Scientist: How does a small helical binder grip a surface where acidic loops run alongside exposed nonpolar side chains? That is the problem at this site on a class II aldolase/adducin N-terminal domain-containing protein from Pseudomonadota.

The target sequence is: MTSTEQTCRAELVLANHILANAGVLDAFGHVSVRHPDRDGHFLLSQSKAPELVQADDILEYDADAVPVDGVGRPQYSERFIHSEIYRARPDVLAICHHHSPSVMPFCVAGLPVVPVYQHGALIGRHVPMWDSRDEFGDTNLLVTNGAQGASLARALGSASMVLMRHHGATVVGLRLKEMVFRAVAACKNAEYQYRAMALGPVHGLTAGEIEMAAKVPPAAVDRAWDLWARDA

The starting minibinder, 82 residues long, is: NQPLRDILAFYEQEFQIYKEQQGVPEAEAAANIQRVSSKFFKYQADKTGITEEELQELLDLLEANEFEKVLELLEELVEKYD

Folding the sequences together gives this model.
């Protein structure tokens, strides 16, 4: 194992803990990152609550979500969310799937999440909604095979986040720390949007404001990560 | 033979997912368990000590959609090589 891979695995462990501490992840949900050295492969923990994930829980998966090394550990049944998005989006290097209480009301109500504050711009102008009924009819709402994962990836399209009807959300990023920053910001944005609805009509950011505000300096991302990693 | 027990545990999970059906057509569900299991068996085969013929038998059963027989053969191989 290279030092680059060792660093990547350590950061993935921190990402699990940071997202759990922030309330983005709970006992469920998961986060992954592309393998730094093996094209098409990705790193994802065995099936375990994110807060409890340690370095030896991190597994390597091939492009079809098959574990490359047989450690005999339980697999996340929804690992196909990760594999199929990575297949469809060569630019995406990190993925988080979660059931955050701030975002779930929009998934339940069928309402759009829109950027309403500065860091909310990171979710982009349009956050699509994936409805598994469109292709699969009634299901248990899980994404447990490649066909379901590919359907979700198509609904995501070029976006940075997709809502999943009655289920949760999936957030993607071009780098792990950026994706974690986006996931936290998206949850705050959804909370602000929800609370603002009680005060009156909610007005989102303009397209120009989204474009400009989405350019968050790398140093700001690093500062947030350094704070969050302290207790992770 | 830990690698062989690992293959059995992996397949048991995948077979349970297949049996639970998720709204996908049978052909897609079968293709998923076939692809994932065949690749995993091939990744691990050299570590298990099973013969090339035993591996091929597992792969043939997968291709024939004989998923219960795959489980039975894996259990048999674990016993043989323990």
């Amino acid at each position: 194992m290279t030092s680059t891979e060792q660093t990547c695995r350590a950061e993935l462990v921190l990402a699990n803990h940071i997202l759990a501490n922030a309330g983005v992840l709970d006992a469920f949900g998961h986060v992954s990152v592309r393998h730094p050295d093996r094209d098409g492969h990705f790193l994802l923990s065995q099936s375990k609550a994110p807060e409890l994930v340690q370095a030896d829980d991190i597994l390597e998966y091939d492009a079809d979500a098959v574990p490359v090394d047989g450690v005999g550990r339980p697999q996340y049944s929804e690992r196909f969310i990760h594999s199929e998005i990575y297949r469809a989006r060569p630019d995406v290097l990190a993925i988080c799937h979660h059931h955050s209480p701030s975002v779930m009301p929009f998934c339940v109500a069928g309402l759009p999440v829109v950027p309403v504050y500065q860091h909310g711009a990171l979710i982009g102008r349009h956050v699509p909604m994936w409805d598994s009924r469109d292709e699969f009819g009634d299901t248990n709402l899980l994404v447990t095979n490649g066909a379901q994962g590919a359907s979700l990836a198509r609904a995501l399209g070029s976006a940075s986040m997709v809502l999943m009807r009655h289920h949760g959300a999936t957030v993607v990023g071009l780098r792990l720390k950026e994706m974690v920053f986006r996931a936290v910001a998206a949850c705050k944005n959804a909370e602000y949007q929800y609370r603002a609805m009680a005060l009156g009509p909610v007005h989102g950011l303009t397209a120009g404001e989204i474009e400009m505000a989405a350019k968050v300096p790398p140093a700001a991302v690093d500062r947030a990560w350094d704070l969050w990693a302290r207790d992770a | 033979n830990q690698p062989l027990r690992d293959i059995l545990a992996f397949y048991e999970q995948e077979f349970q997912i297949y049996k639970e059906q998720q709204g996908v057509p049978e052909a897609e569900a079968a293709a998923n368990i076939q692809r994932v299991s065949s690749k995993f068996f091939k990744y691990q085969a050299d570590k298990t000590g099973i013969t090339e013929e035993e591996l091929q038998e597992l792969l043939d059963l997968l291709e024939a959609n004989e998923f219960e027989k795959v489980l039975e053969l894996l259990e048999e191989l674990v016993e043989k090589y323990d």

Colleague: Two binder helices and their connecting loop face the site. Every structure and binding outcome here comes from a prediction model, not from measurement.

Scientist: What's the predicted binding verdict on G23D?

Colleague: Unfavorable: weaker binding. The binder's loop residue Gly23 grazes the target's Phe136, Asp138 and Thr139. With aspartate, the model cannot place the binder reliably. Repulsion from Asp138 may contribute, or the loop may need glycine's flexibility.

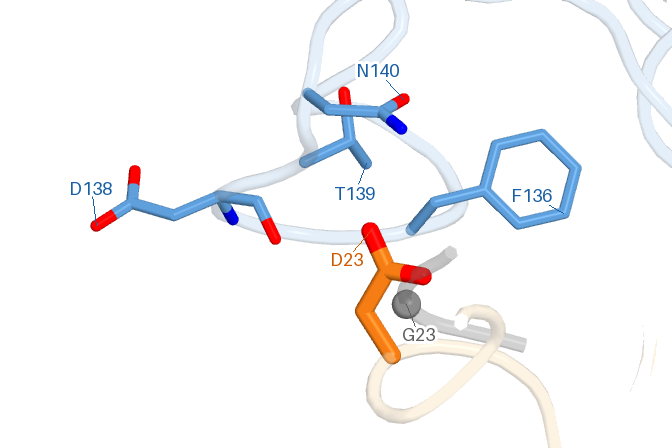
G23D beside target Phe136, Asp138, Thr139 and Asn140, with the old side chain gray, the new one orange and target residues blue. Here and below, any dashes link polar atoms that lie close in one sampled model; the description keeps to bonds found in a majority of the models.

Scientist: True or false: G23I is predicted to bind less tightly than the incumbent, our best design so far.

Colleague: True. Isoleucine rests against the target's Asp138 and Thr139. Elsewhere, binder Gln44 reaches target Val71, while binder Phe40 leaves target Gly70. Since charged and nonpolar replacements both lose, glycine's small size or backbone freedom probably matters.

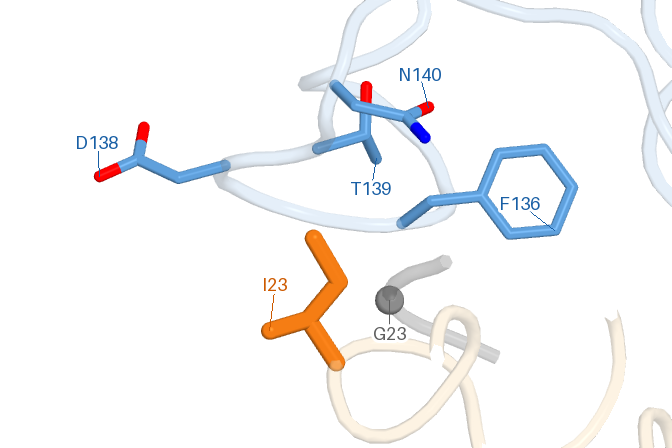
G23I with target Phe136, Asp138, Thr139 and Asn140.

Scientist: Is N32F+K47P an upgrade or a downgrade?

Colleague: A large predicted downgrade, with no dependable docking. In the binder's second helix, Asn32 touches target Phe80 and Asn145 and hydrogen-bonds to the Gly146 backbone, while Lys47 pairs with target Asp69. Phenylalanine lacks the amide, and proline removes the charge and strains helices. Either could be responsible.

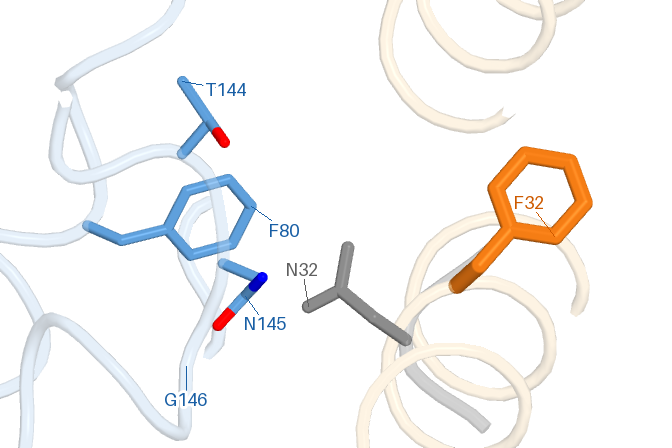
N32F, laid onto the earlier design's pose, with target Phe80, Thr144, Asn145 and Gly146.

Scientist: Is I17Y an improvement over the incumbent?

Colleague: No, it's predicted to be a long step backward. Ile17, in the binder's first helix, sits against target Ser77. Tyrosine leaves the binding pose uncertain, perhaps because its ring needs more room.

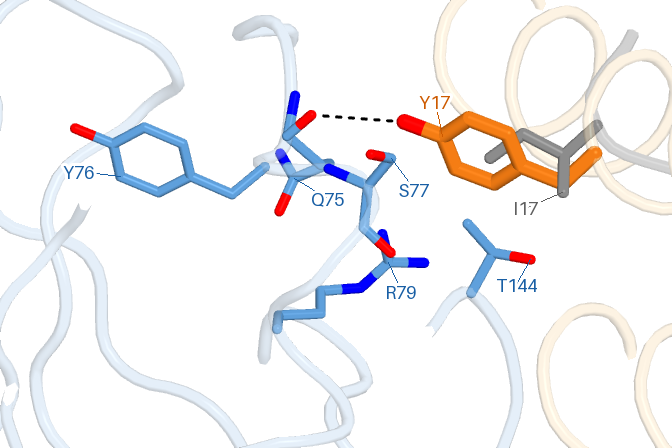
I17Y with target Gln75, Tyr76, Ser77, Arg79 and Thr144.

Scientist: Is this binder improved by D6L?

Colleague: It appears not; predicted binding worsens. Asp6, early in the binder's first helix, lies along target Gly70, Val71 and Gly72. Leucine yields no trustworthy pose. That glycine-rich loop exposes polar backbone, which may suit a short polar neighbor better.

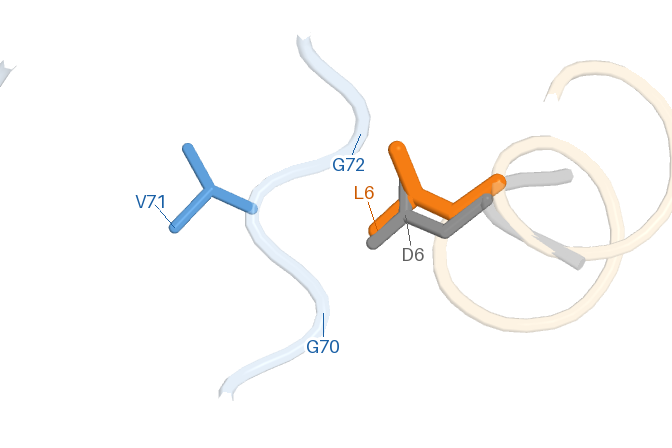
D6L with target Gly70, Val71 and Gly72.

Scientist: What's the verdict on V36K?

Colleague: Unfavorable: much weaker predicted binding. From the binder's second helix, Val36 nestles against target Val66 and Phe80. With lysine, the model finds no convincing arrangement, plausibly because a long, charged chain is costly to bury in that nonpolar patch.

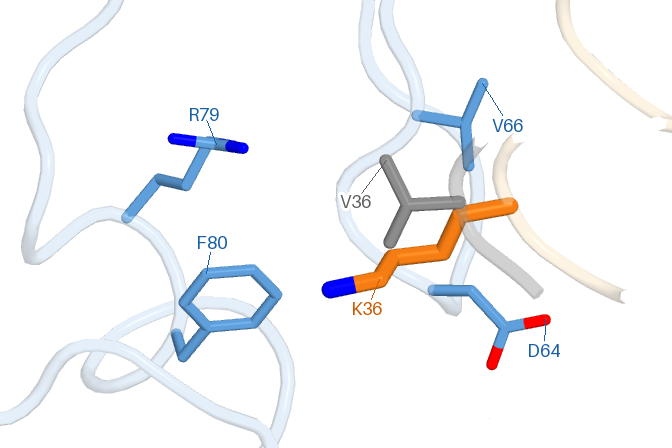
V36K with target Asp64, Val66, Arg79 and Phe80.

Scientist: True or false: K39Y binds less tightly than the incumbent.

Colleague: True, and by a wide margin in the prediction. Lys39, a turn further along the binder helix, forms salt bridges with target Asp62 and Asp64 and leans on Val66. Tyrosine cannot supply that charge, which likely explains why the pose becomes unreliable.

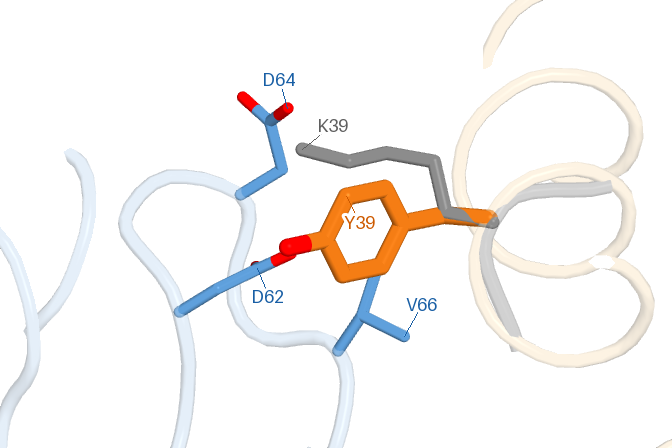
K39Y, laid onto the earlier design's pose, with target Asp62, Asp64 and Val66.

Scientist: Is E28V an upgrade or a downgrade?

Colleague: A large predicted upgrade, and it becomes the incumbent. Glu28, near the start of the binder's second helix, rests on target Ala147, whereas valine only brushes Asn145 and Ala147. The contacts don't explain the gain. Shedding an unpaired charge beside the interface may help.

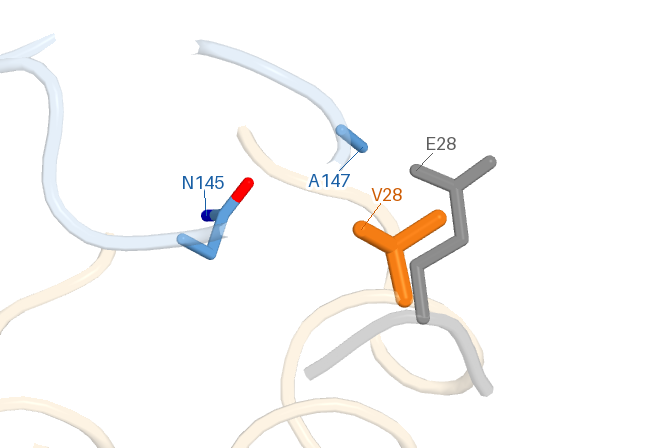
E28V with target Asn145 and Ala147.

Scientist: Is F10E+Q21M an improvement over that new incumbent?

Colleague: No, the model makes it a major step backward. Phe10, in the binder's first helix, covers target Pro67. Glutamate keeps that contact, reaches Val71, and hydrogen-bonds to Gln75 and the Gly72 backbone. In the binder's loop, Met21 still touches target Asn145 but lacks Gln21's hydrogen bond to it.

Binder Gln13 gains a bond to the target's Arg73 backbone, but binder Asp6, Gln13 and Asn32 lose packing against target Gly72, Gln75 and Phe80, respectively. The new hydrogen bonds apparently don't repay the losses, though neither mutation can be singled out.

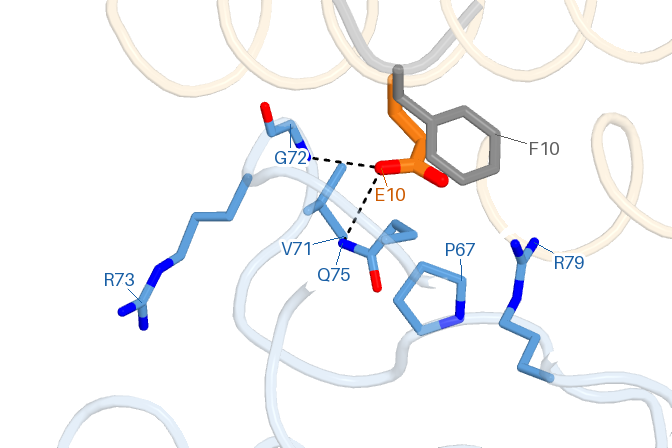
F10E with target Pro67, Val71, Gly72, Arg73, Gln75 and Arg79.

Scientist: Is this binder improved by Q22F+Y43R?

Colleague: It appears so; predicted binding strengthens, and both carry forward. The binder's loop residue Gln22 skims target Asp138 and Thr139, while Phe22 makes a backbone-to-backbone hydrogen bond with Asn140. In the second helix, Tyr43 hydrogen-bonds to target Asp62 and touches Val66 and Val68. Arg43 forms a salt bridge with Asp62, bonds to the Val66 and Pro67 backbone, and still touches Val68. A cation seems well matched to that acidic loop, but the credit belongs to the pair.

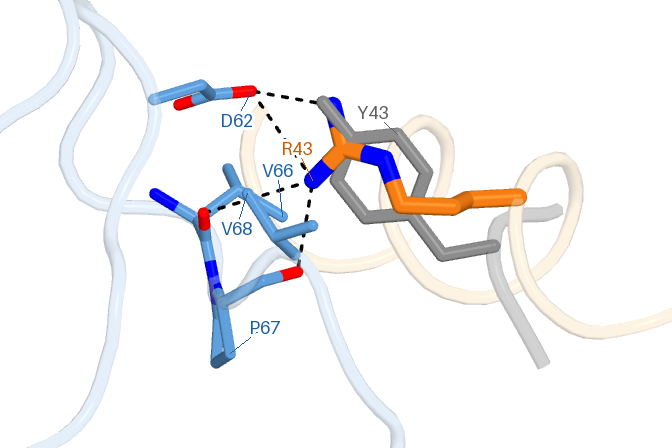
Y43R with target Asp62, Val66, Pro67 and Val68.

Scientist: What's the verdict on N32V?

Colleague: Unfavorable: far weaker predicted binding, with no settled pose. Valine cannot reproduce the hydrogen bond from binder Asn32's side chain to target Gly146, and its branched shape may fit poorly beside Phe80 and Asn145.

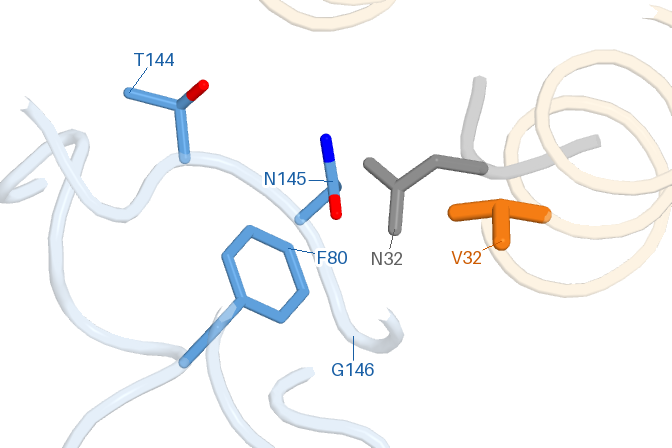
N32V with target Phe80, Thr144, Asn145 and Gly146.

Scientist: True or false: N32D binds less tightly than the incumbent.

Colleague: True, its predicted binding is weaker. Aspartate keeps the target's Asn145 contact and Gly146 hydrogen bond but loses Phe80, and binder Ile17 slips off target Thr144. So that bond alone seems insufficient; a neutral amide probably sits better by the aromatic ring.

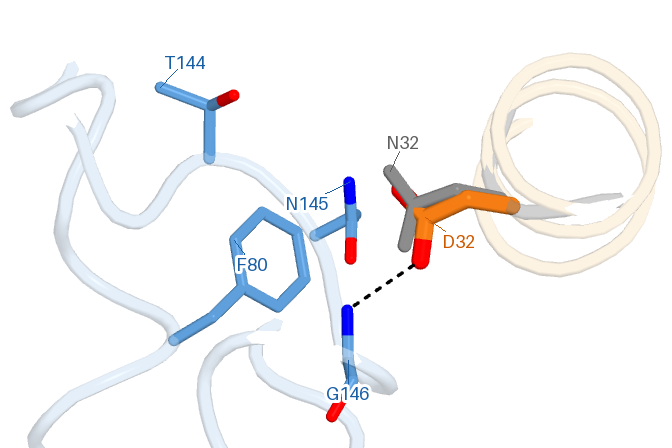
N32D with target Phe80, Thr144, Asn145 and Gly146.

Scientist: Is F40L an upgrade or a downgrade?

Colleague: A predicted upgrade, giving a new incumbent. In the binder's second helix, Phe40 lies on target Val66, Pro67 and Gly70, while leucine meets Val66 and Val71. Binder Asp6 loses target Gly70, binder Gln13 loses target Pro74, and binder Arg43 loses its bond to target Val66. Leucine may fit between the valines well enough to outweigh all that.

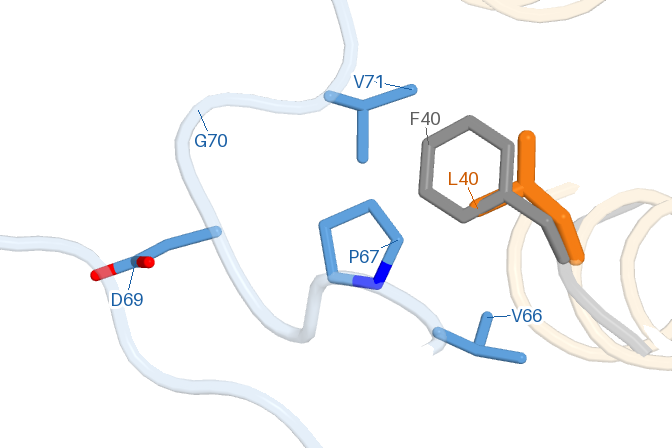
F40L with target Val66, Pro67, Asp69, Gly70 and Val71.

Scientist: Is E14A+N32A an improvement over the incumbent?

Colleague: No, it's a predicted step backward. Glu14, in the binder's first helix, forms a salt bridge with target Arg79, while alanine makes no lasting contact. Binder Ala32 keeps target Asn145 but gives up Phe80 and Gly146. Binder Gln21 also loses its bond to target Asn145, and binder Arg35 leaves target Asp64. Both truncations could contribute.

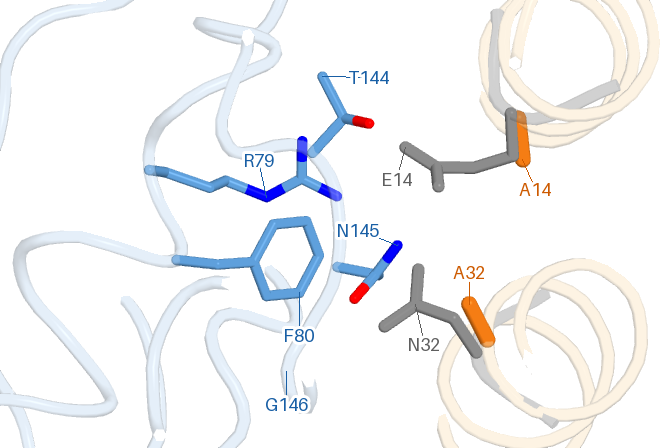
E14A+N32A with target Arg79, Phe80, Thr144, Asn145 and Gly146.

Scientist: Is this binder improved by I7V?

Colleague: It appears not; predicted binding is about the same, so the incumbent stays. Either side chain, in the binder's first helix, only grazes target Val71. Binder Phe10 gains contact with target Val71, and binder Leu40 with target Pro67, to no evident benefit.

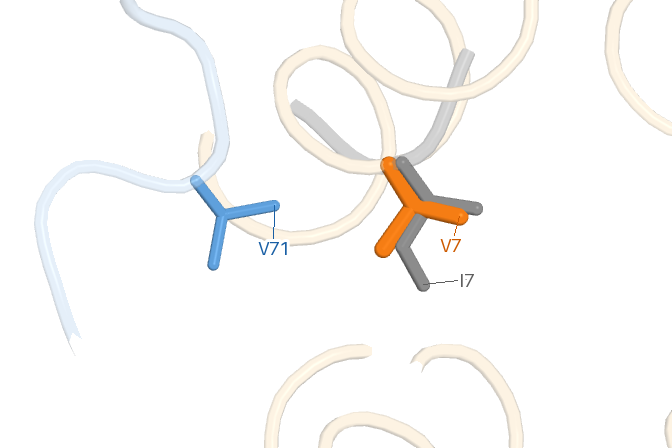
I7V with target Val71.

Scientist: Which design comes out best overall?

Colleague: The one carrying Q22F+E28V+F40L+Y43R. It is predicted to bind far better than the start, and its interface is modelled with confidence.

Its sequence is: NQPLRDILAFYEQEFQIYKEQFGVPEAVAAANIQRVSSKLFKRQADKTGITEEELQELLDLLEANEFEKVLELLEELVEKYD

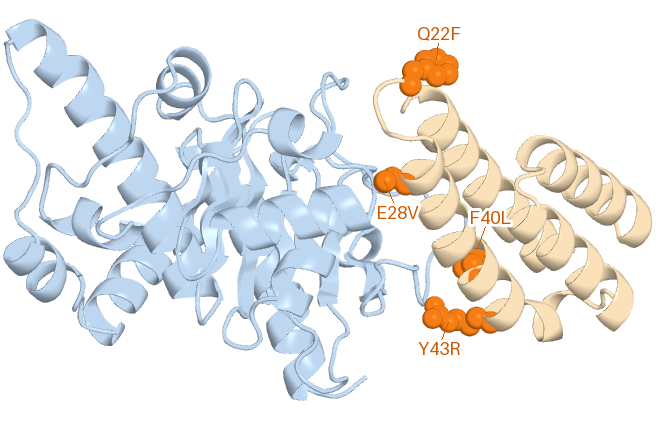
The final complex, with the target pale blue, the binder pale orange and side chains that differ from the start as orange spheres.

Scientist: So what does this target want from a binder?

Colleague: The predictions favor a compact nonpolar center, with binder Val36 and Leu40 against the target's Val66, Val71 and Phe80. Around it they favor complementary charges: binder Lys39 facing target Asp62 and Asp64 and, on evidence from paired mutations, binder Arg43 facing target Asp62 and binder Glu14 facing target Arg79.

On the binder, they also favor a neutral amide at 32, glycine at 23, aspartate over leucine at 6, and valine over glutamate at 28. Phe10, Gln13, Ile17 and Gln21 complete the modelled interface, though only Ile17 is probed alone.

They disfavor charge at binder position 36, tyrosine at 17 or 39, and larger residues at 23. Extra contacts alone are a poor guide to predicted binding here; the fit and charge of each side chain seem to matter more.